Dihydrofolate reductase, here from Eubacteriales, is the enzyme that reduces dihydrofolate to tetrahydrofolate. The site on this target spanned helices and loops, with lysines and arginines alongside hydrophobic side chains.

Target sequence: MIAIAAVDRNWAIGYKGELLISLPEDQKGVFRKYTSGNTVAFGRKTLQTFKDEKLLPKRVNIILTRNESFEKEGAVILHNEDQLRDYENSHPDEKIFLIGGAEVYRTMLHLCDEAIITYINKEFTADAYFPNLDELEDWELSEVEPEVVSAVGVSFNVRHYKRIIN

Starting binder, a helical minibinder of 74 residues: NEEELEEEFEEEDRRFEEEIAEFVEEMRRRIIRNGGSPEDLARLLKIAADGAVRMMAMGYPPEDLKEHIERALQ

Predicted structure:
């Protein structure tokens, strides 16, 4: 699986349930570009941030929840990491993107072999974080795309990480 | 396929933006008629611009953004 996230200099991803900043060049040029036509996996709290809890169009939606009674028409409901691993193994033609939130990244990152990280060259007030891949021995930075200067006045680089498997 | 996907995004974005631009102009006229301030107009434009990018990235139709704008202005 592939983790995808936008982080600040401290690997922050959100504050009070909201994005740190709205970046058009990231939302369309990274998030939509990579996830459209593919599979996305996310926690129930992330679903609650979508417009009227509507699934993301043009994607297979996997909702990760420990609530065995949870139902959402049109979604794949999975309850633990073993079920998510089994789903990936039984769908080898699907690219699966882990898209958040913080708890899902923290608990499921070990299932990912790659991460696509929009690294924003600013610090924000935050209460939610992505694990700092630069501090993890089993992850390595494999590519840094050229700097993008956003119309909103900040810059970022898209970083590609790969998990080291021995 | 990547070239075809980009062309589809550009066409969808153009149609989305045209429809939202018409709606925002109507909302702008309503704000002015009701004695709204420059701050009210700036808020409308920001909500519409930020919402458009998010809704297009997520793949939602322009009707969802129109609802969002209406609720935010109440």
């Amino acid at each position: 699986m592939i983790a995808i996230a936008a982080v600040d200099r401290n690997w922050a991803i959100g504050y009070k349930g909201e994005l740190l900043i709205s970046l058009p060049e990231d939302q369309k040029g990274v998030f939509r570009k990579y996830t459209s036509g593919n599979t996305v996996a996310f926690g129930r709290k992330t679903l609650q941030t979508f417009k009227d809890e509507k699934l993301l169009p043009k994607r297979v939606n996997i909702i990760l929840t420990r609530n065995e009674s949870f139902e959402k028409e049109g979604a794949v409901i999975l309850h633990n990491e073993d079920q998510l691993r089994d789903y990936e193994n039984s769908h080898p033609d699907e690219k699966i993107f882990l898209i958040g939130g913080a708890e899902v990244y923290r608990t499921m990152l070990h299932l990912c072999d790659e991460a696509i990280i929009t690294y924003i060259n600013k610090e924000f007030t935050a209460d939610a974080y992505f694990p700092n891949l630069d501090e993890l021995e089993d992850w390595e930075l494999s590519e840094v795309e050229p700097e993008v200067v956003s119309a909103v006045g900040v810059s970022f680089n898209v970083r590609h990480y790969k998990r080291i498997i021995n | 396929n990547e070239e075809e996907l980009e062309e589809e995004f550009e066409e969808e974005d153009r149609r989305f933006e045209e429809e939202i631009a018409e709606f925002v102009e109507e909302m702008r006229r309503r704000i002015i008629r009701n004695g709204g301030s420059p701050e009210d107009l700036a808020r409308l434009l920001k909500i519409a611009a930020d919402g458009a990018v998010r809704m297009m990235a997520m793949g939602y139709p322009p009707e969802d953004l129109k609802e969002h704008i209406e609720r935010a202005l109440q």

All structures and binding outcomes described here were computed, not measured. Each step made one or more substitutions in the parent sequence, meaning the best binder up to that point.

## Step 1: Met58Arg, Gly59Leu, Pro61Gly

The binder with Met58Arg, Gly59Leu and Pro61Gly was a far weaker predicted hit than the parent sequence. Met58, ending helix 2, had rested against the target's Phe50 and Leu56 and hydrogen-bonded through its backbone to target Arg59, while the two loop residues only grazed the surface. The variant could not be placed reliably. Arginine probably suited that hydrophobic patch poorly, though the loop changes may also have mattered.

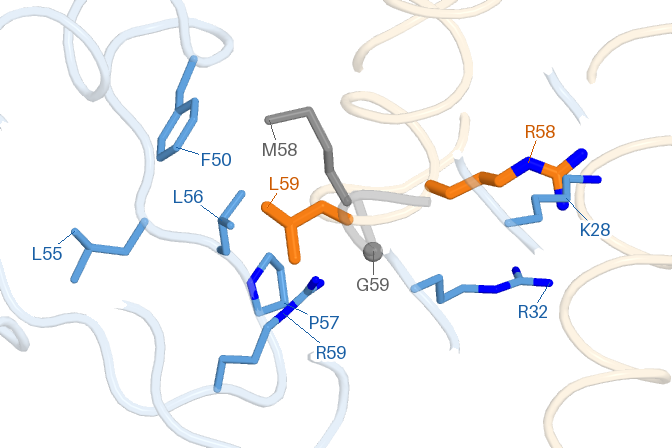
Met58Arg and Gly59Leu laid onto the parent's pose near target Phe50, Leu56 and Arg59, with old side chains gray, new ones orange and target residues blue. Dashes in these pictures mark polar contacts in a single prediction; the text follows the consensus of the predictions, so the two can differ.

## Step 2: Phe9Ala, Gly59Ala

Once Phe9Ala and Gly59Ala were made, binding was expected to be far poorer. Phe9 in helix 1 had leaned on the target's Arg32 and Ser36, and no convincing complex emerged for the variant. Removing the ring, restricting the loop at Gly59, or both could have been responsible.

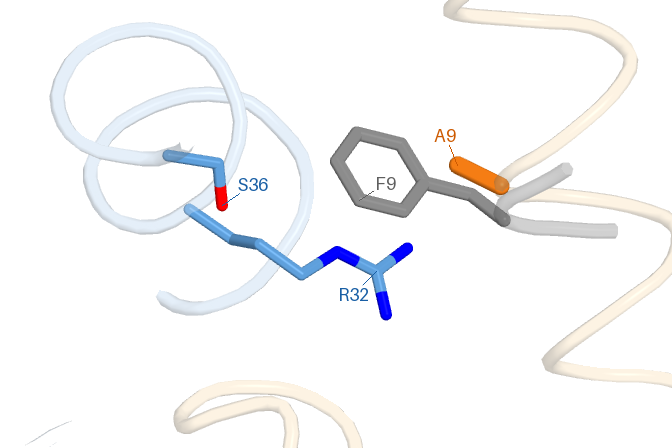
Phe9Ala beside target Arg32 and Ser36.

## Step 3: Val53Ile

With Val53Ile, predicted binding came out about equal to that of the parent sequence, which was kept. In helix 2, valine had touched the target's Pro24 and Gln27, whereas isoleucine retained only Pro24. A new salt bridge from binder Glu2 to target Lys33 may have offset the loss.

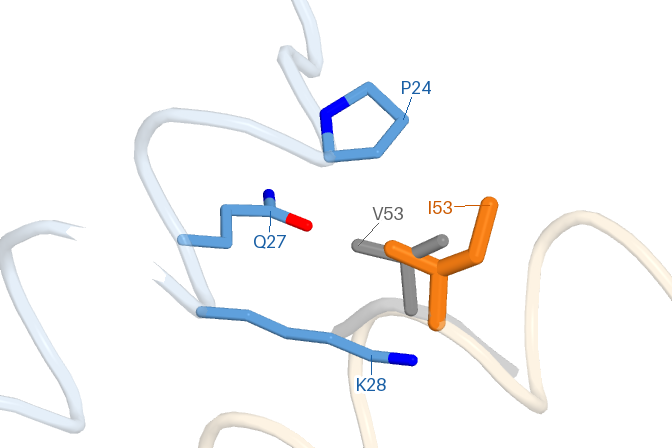
Val53Ile near target Pro24, Gln27 and Lys28.

## Step 4: Asp13Glu, Asp50Glu, Asp64Ala

The binder carrying Asp13Glu, Asp50Glu and Asp64Ala was modelled as a much weaker hit, with no dependable placement. Asp13 in helix 1 had formed salt bridges with target Lys28 and Arg32, and Asp64 in helix 3 with target Lys54, while Asp50 had lacked a steady partner. Disturbed charge pairing was a plausible cause.

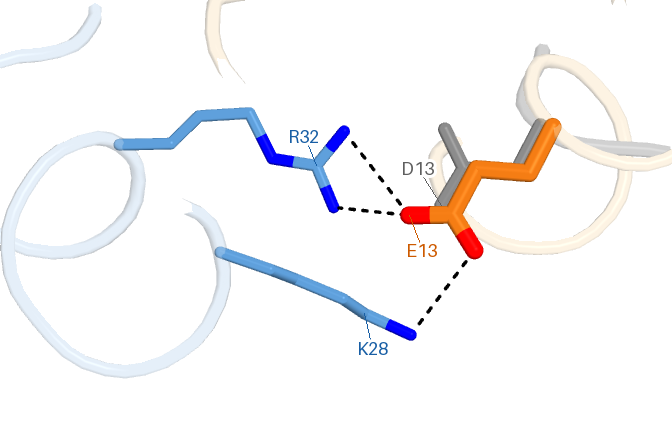
Asp13Glu beside target Lys28 and Arg32.

## Step 5: Asp13Lys, Val53Gln, Met56Val

Making Asp13Lys, Val53Gln and Met56Val was predicted to leave binding far poorer, and the binder's position became uncertain. Lysine put a positive charge where the target's Lys28 and Arg32 would probably repel it. The helix 2 substitutions could also have spoiled packing against target Pro24, Gln27 and Lys28.

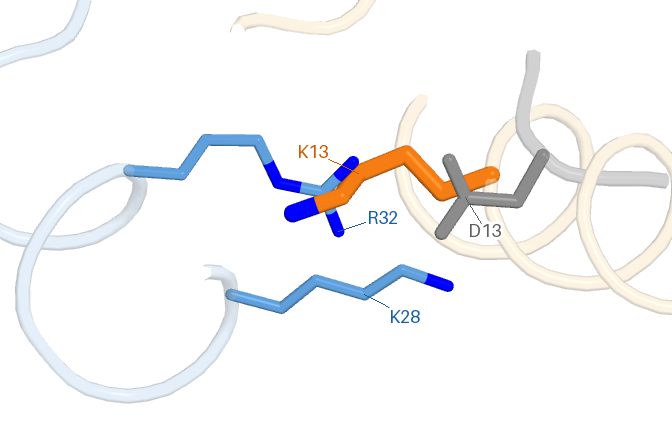
Asp13Lys laid onto the parent's pose beside target Lys28 and Arg32.

## Step 6: Val53Phe

With Val53Phe, computed binding came out weaker than for the parent sequence. Like isoleucine, phenylalanine kept target Pro24 and lost Gln27, but the bulkier ring seemed to shift its neighbours. Despite some new packing, binder Met56, Met58 and Tyr60 lost contact with target Lys28, Phe50 and Lys51, respectively, and binder Arg54 approached the like-charged Lys51.

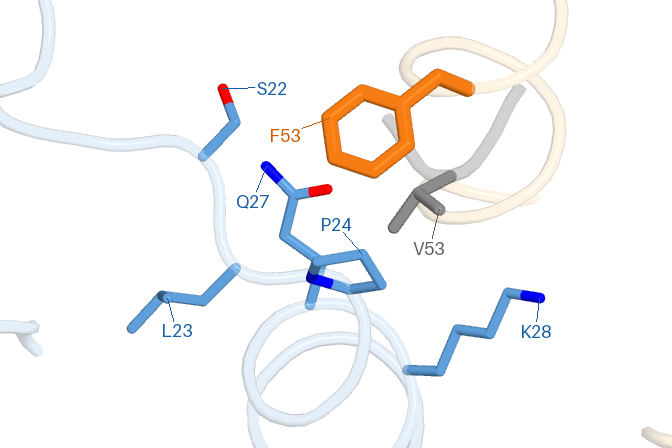
Val53Phe among target Ser22, Pro24, Gln27 and Lys28.

## Step 7: Met55Phe

The binder with Met55Phe was a stronger predicted hit and became the parent sequence. Both side chains at this helix 2 position lay against target Lys51, but a flat, rigid ring probably gave the lysine's hydrocarbon stem a better surface. The backbone of binder Arg54 also gained a hydrogen bond to target Gln27.

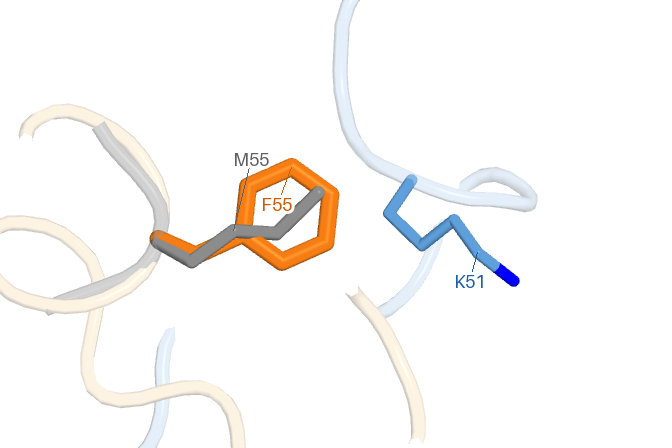
Met55Phe beside target Lys51.

## Step 8: Asp13Glu

When Asp13Glu was made alone, binding was expected to be poorer. Glutamate preserved the salt bridges to target Lys28 and Arg32, but the hydrogen bond between binder Arg54 and target Gln27 disappeared. The extra methylene may have nudged the binder, suggesting that length mattered as well as charge.

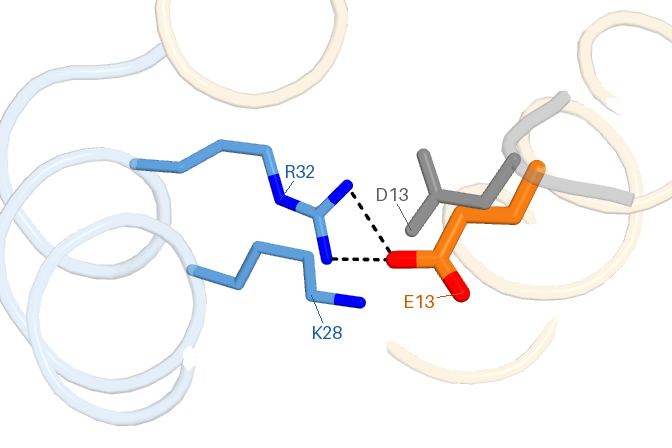
Asp13Glu with target Lys28 and Arg32.

## Step 9: Glu67Gln

With Glu67Gln, modelled binding roughly matched that of the parent sequence, and the substitution was not retained. Glu67 in helix 3 had paired with target Lys51 while sitting near the negatively charged target Asp52. Neutral glutamine only brushed Lys51, so lost attraction and relieved repulsion may have cancelled.

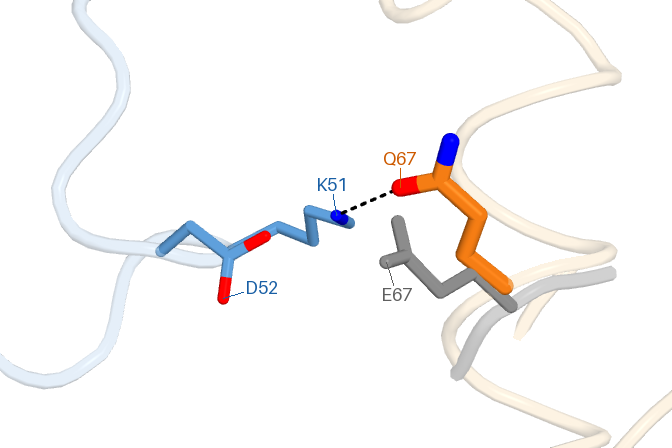
Glu67Gln near target Lys51 and Asp52.

## Step 10: Asp13Asn

The binder with Asp13Asn was predicted to be a far weaker hit, and no reliable complex was found. Asparagine is close to aspartate in size but has no charge, which pointed to the salt bridges with target Lys28 and Arg32 as an anchor.

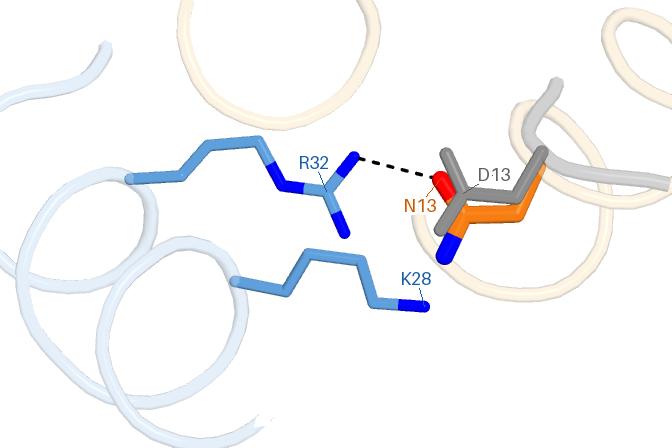
Asp13Asn beside target Lys28 and Arg32.

## Step 11: Ala57Glu

After Ala57Glu, binding was expected to be much poorer. Ala57 in helix 2 had nestled against target Gln27, and the variant found no settled position. Although positive target residues were nearby, there was probably too little room for a long, charged side chain.

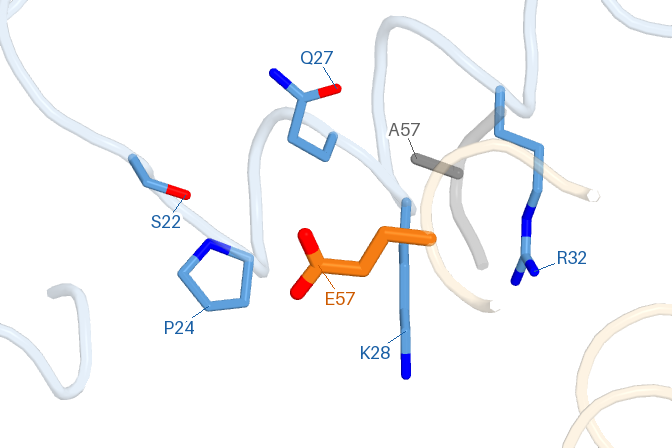
Ala57Glu among target Gln27, Lys28 and Arg32.

## Step 12: Asp13Glu, Met58Leu, Tyr60Glu

With Asp13Glu, Met58Leu and Tyr60Glu, predicted binding came out far weaker, without a trustworthy pose. Tyr60 in the binder's loop had lain against target Lys51, Lys54 and Pro57 and hydrogen-bonded to the Lys54 backbone. Losing that ring, or branching the side chain at position 58, probably added to the cost of Asp13Glu.

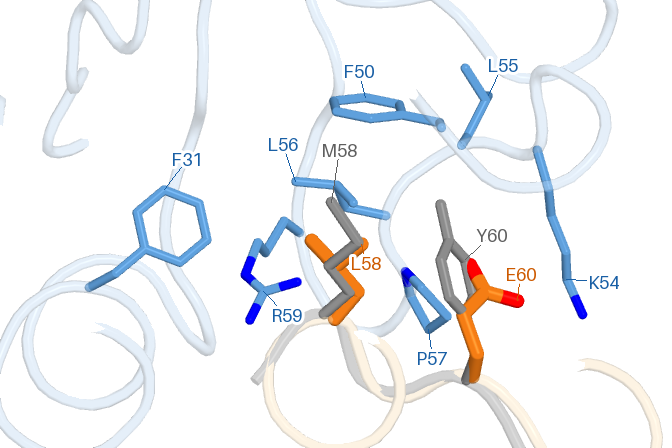
Met58Leu and Tyr60Glu laid onto the parent's pose near target Phe50, Lys54, Leu56 and Pro57.

## Step 13: Phe9Trp, Glu12Leu, Glu67Asp

The binder with Phe9Trp, Glu12Leu and Glu67Asp was a far stronger predicted hit, and all three substitutions were carried forward. In the parent sequence Phe9 had touched only target Arg32, whereas tryptophan also reached Ser36, Lys58 and Arg59 and hydrogen-bonded to Ser36. Leu12 gave up a salt bridge to target Lys58, but binder Glu8 took it over and binder Leu5 settled against the same lysine.

Asp67 kept glutamate's charge interactions and added packing against target Lys51, while binder Arg54 lost its bond to target Gln27. The larger ring was an appealing explanation for the gain, but it was never tested alone.

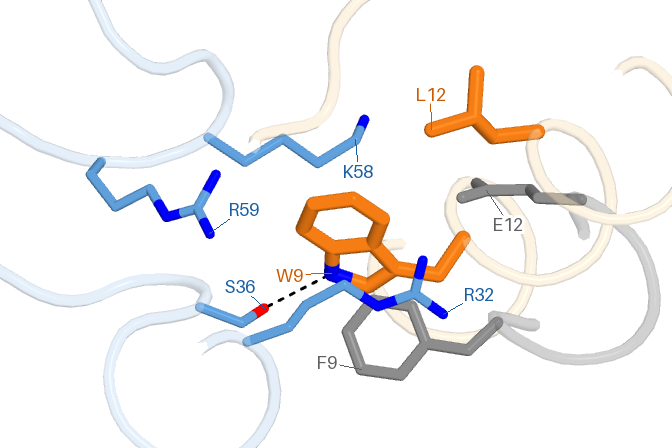
Phe9Trp and Glu12Leu near target Arg32, Ser36, Lys58 and Arg59.

## Step 14: Asn34Glu, Phe55Gln, Asp67Glu

Introducing Asn34Glu, Phe55Gln and Asp67Glu was predicted to make binding far poorer. Position 34 in helix 1 had no steady target contact either way. Gln55 scarcely reached target Lys51, binder Glu67 and His68 lost their hold on it, and binder Arg71 no longer paired with target Asp52. The unravelling of this cluster probably explained the decline.

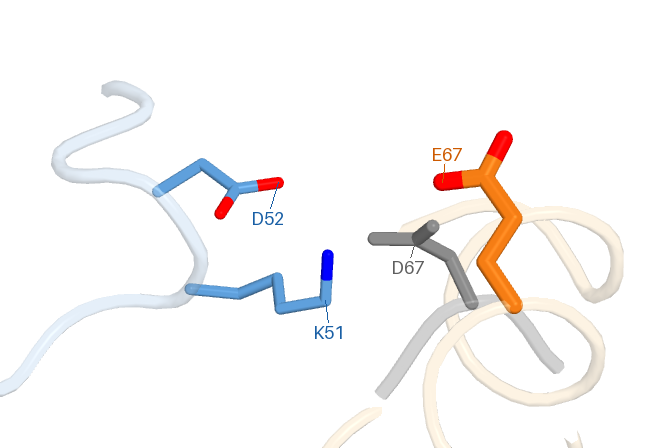
Asp67Glu beside target Lys51 and Asp52.

## Step 15: Met58Glu

With Met58Glu, computed binding came out far weaker, and the binder could not be positioned with confidence. A carboxylate is costly to strip of water, and the target's Phe50 and Leu56 probably offered little in return. The earlier arginine variant was consistent with this patch disfavoring either charge.

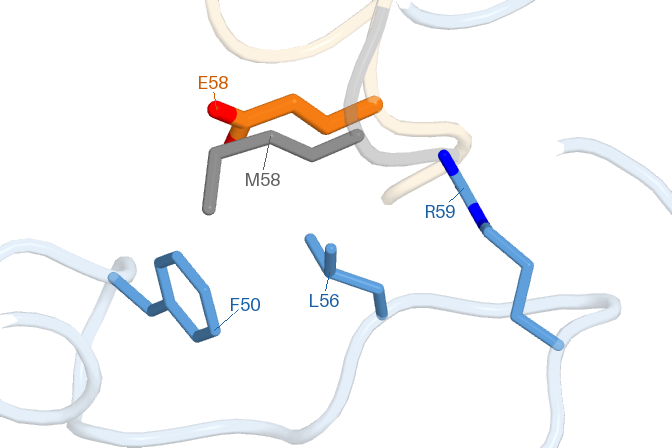
Met58Glu near target Phe50, Leu56 and Arg59.

## Step 16: Glu8Leu, Asp13Leu, Arg71His

The binder bearing Glu8Leu, Asp13Leu and Arg71His was a much weaker hit in the prediction, with no clear binding arrangement. The replaced residues had all formed salt bridges: Glu8 with target Lys58, Asp13 with target Lys28 and Arg32, and Arg71 with target Asp52. Judging from Asp13Asn, losing the charge at position 13 might have been enough.

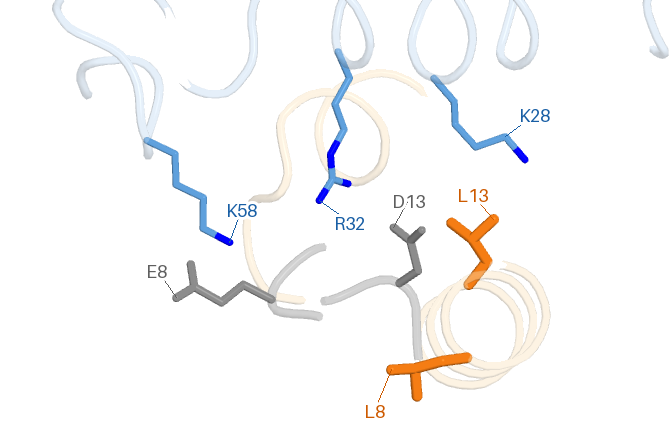
Asp13Leu and Glu8Leu near target Lys28, Arg32 and Lys58.

## Step 17: Leu45Glu, Ala49Tyr

Once Leu45Glu and Ala49Tyr were made, binding was expected to be better, and both were kept. Neither helix 2 position had made steady contact before. Glu45 still made none, but Tyr49 reached the target's Pro24 and Val152. Binder Asp50 also gained a hydrogen bond to target Ser22, which binder Val53 now touched. The tyrosine probably helped by widening the interface, though a contribution from Glu45 could not be excluded.

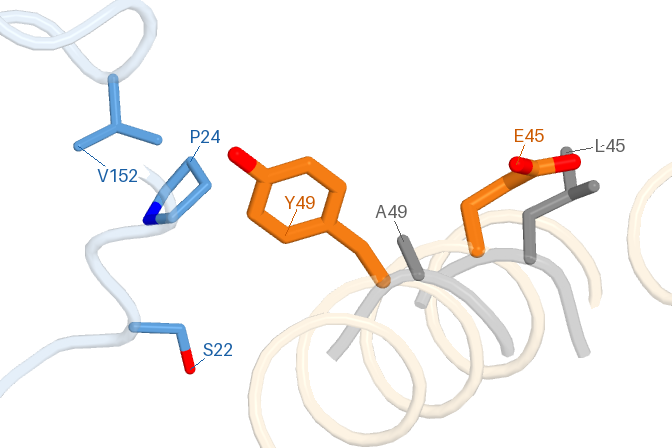
Ala49Tyr and Leu45Glu with target Ser22, Pro24 and Val152.

## The final design and what the predictions favored

The best design overall came from step 17: NEEELEEEWEELDRRFEEEIAEFVEEMRRRIIRNGGSPEDLARLEKIAYDGAVRFMAMGYPPEDLKDHIERALQ

It carried Phe9Trp, Glu12Leu, Leu45Glu, Ala49Tyr, Met55Phe and Glu67Asp. Its interface was modelled with confidence, and its predicted binding was far better than that of the starting binder.

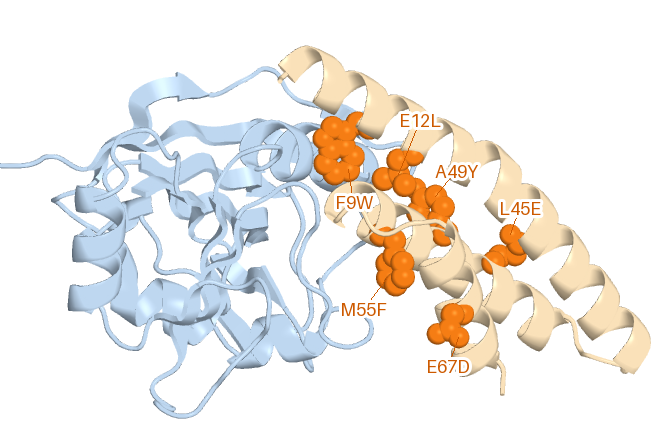
The final complex, with the target pale blue, the binder pale orange and side chains that differ from the start shown as orange spheres.

The predictions favored a binder that met this target's lysines and arginines with both acids and aromatic rings. The clearest cases were a short, negative Asp13 facing target Lys28 and Arg32, and Phe55 lying against target Lys51. Trp9 near target Ser36 and Lys58, and Tyr49 near target Pro24 and Val152, were favored as parts of combined substitutions.

Around the end of helix 2, the preferred binder kept a small Ala57, a hydrophobic Met58 and an aromatic Tyr60, with valine or isoleucine at position 53. Its Glu8, Asp64, Asp67 and Arg71 supplied further salt bridges. The predictions argued against neutralizing or lengthening Asp13, placing a bulky ring at position 53, loosening the contacts around target Lys51, or putting a charge at binder position 57 or 58, however positive the surrounding surface looked.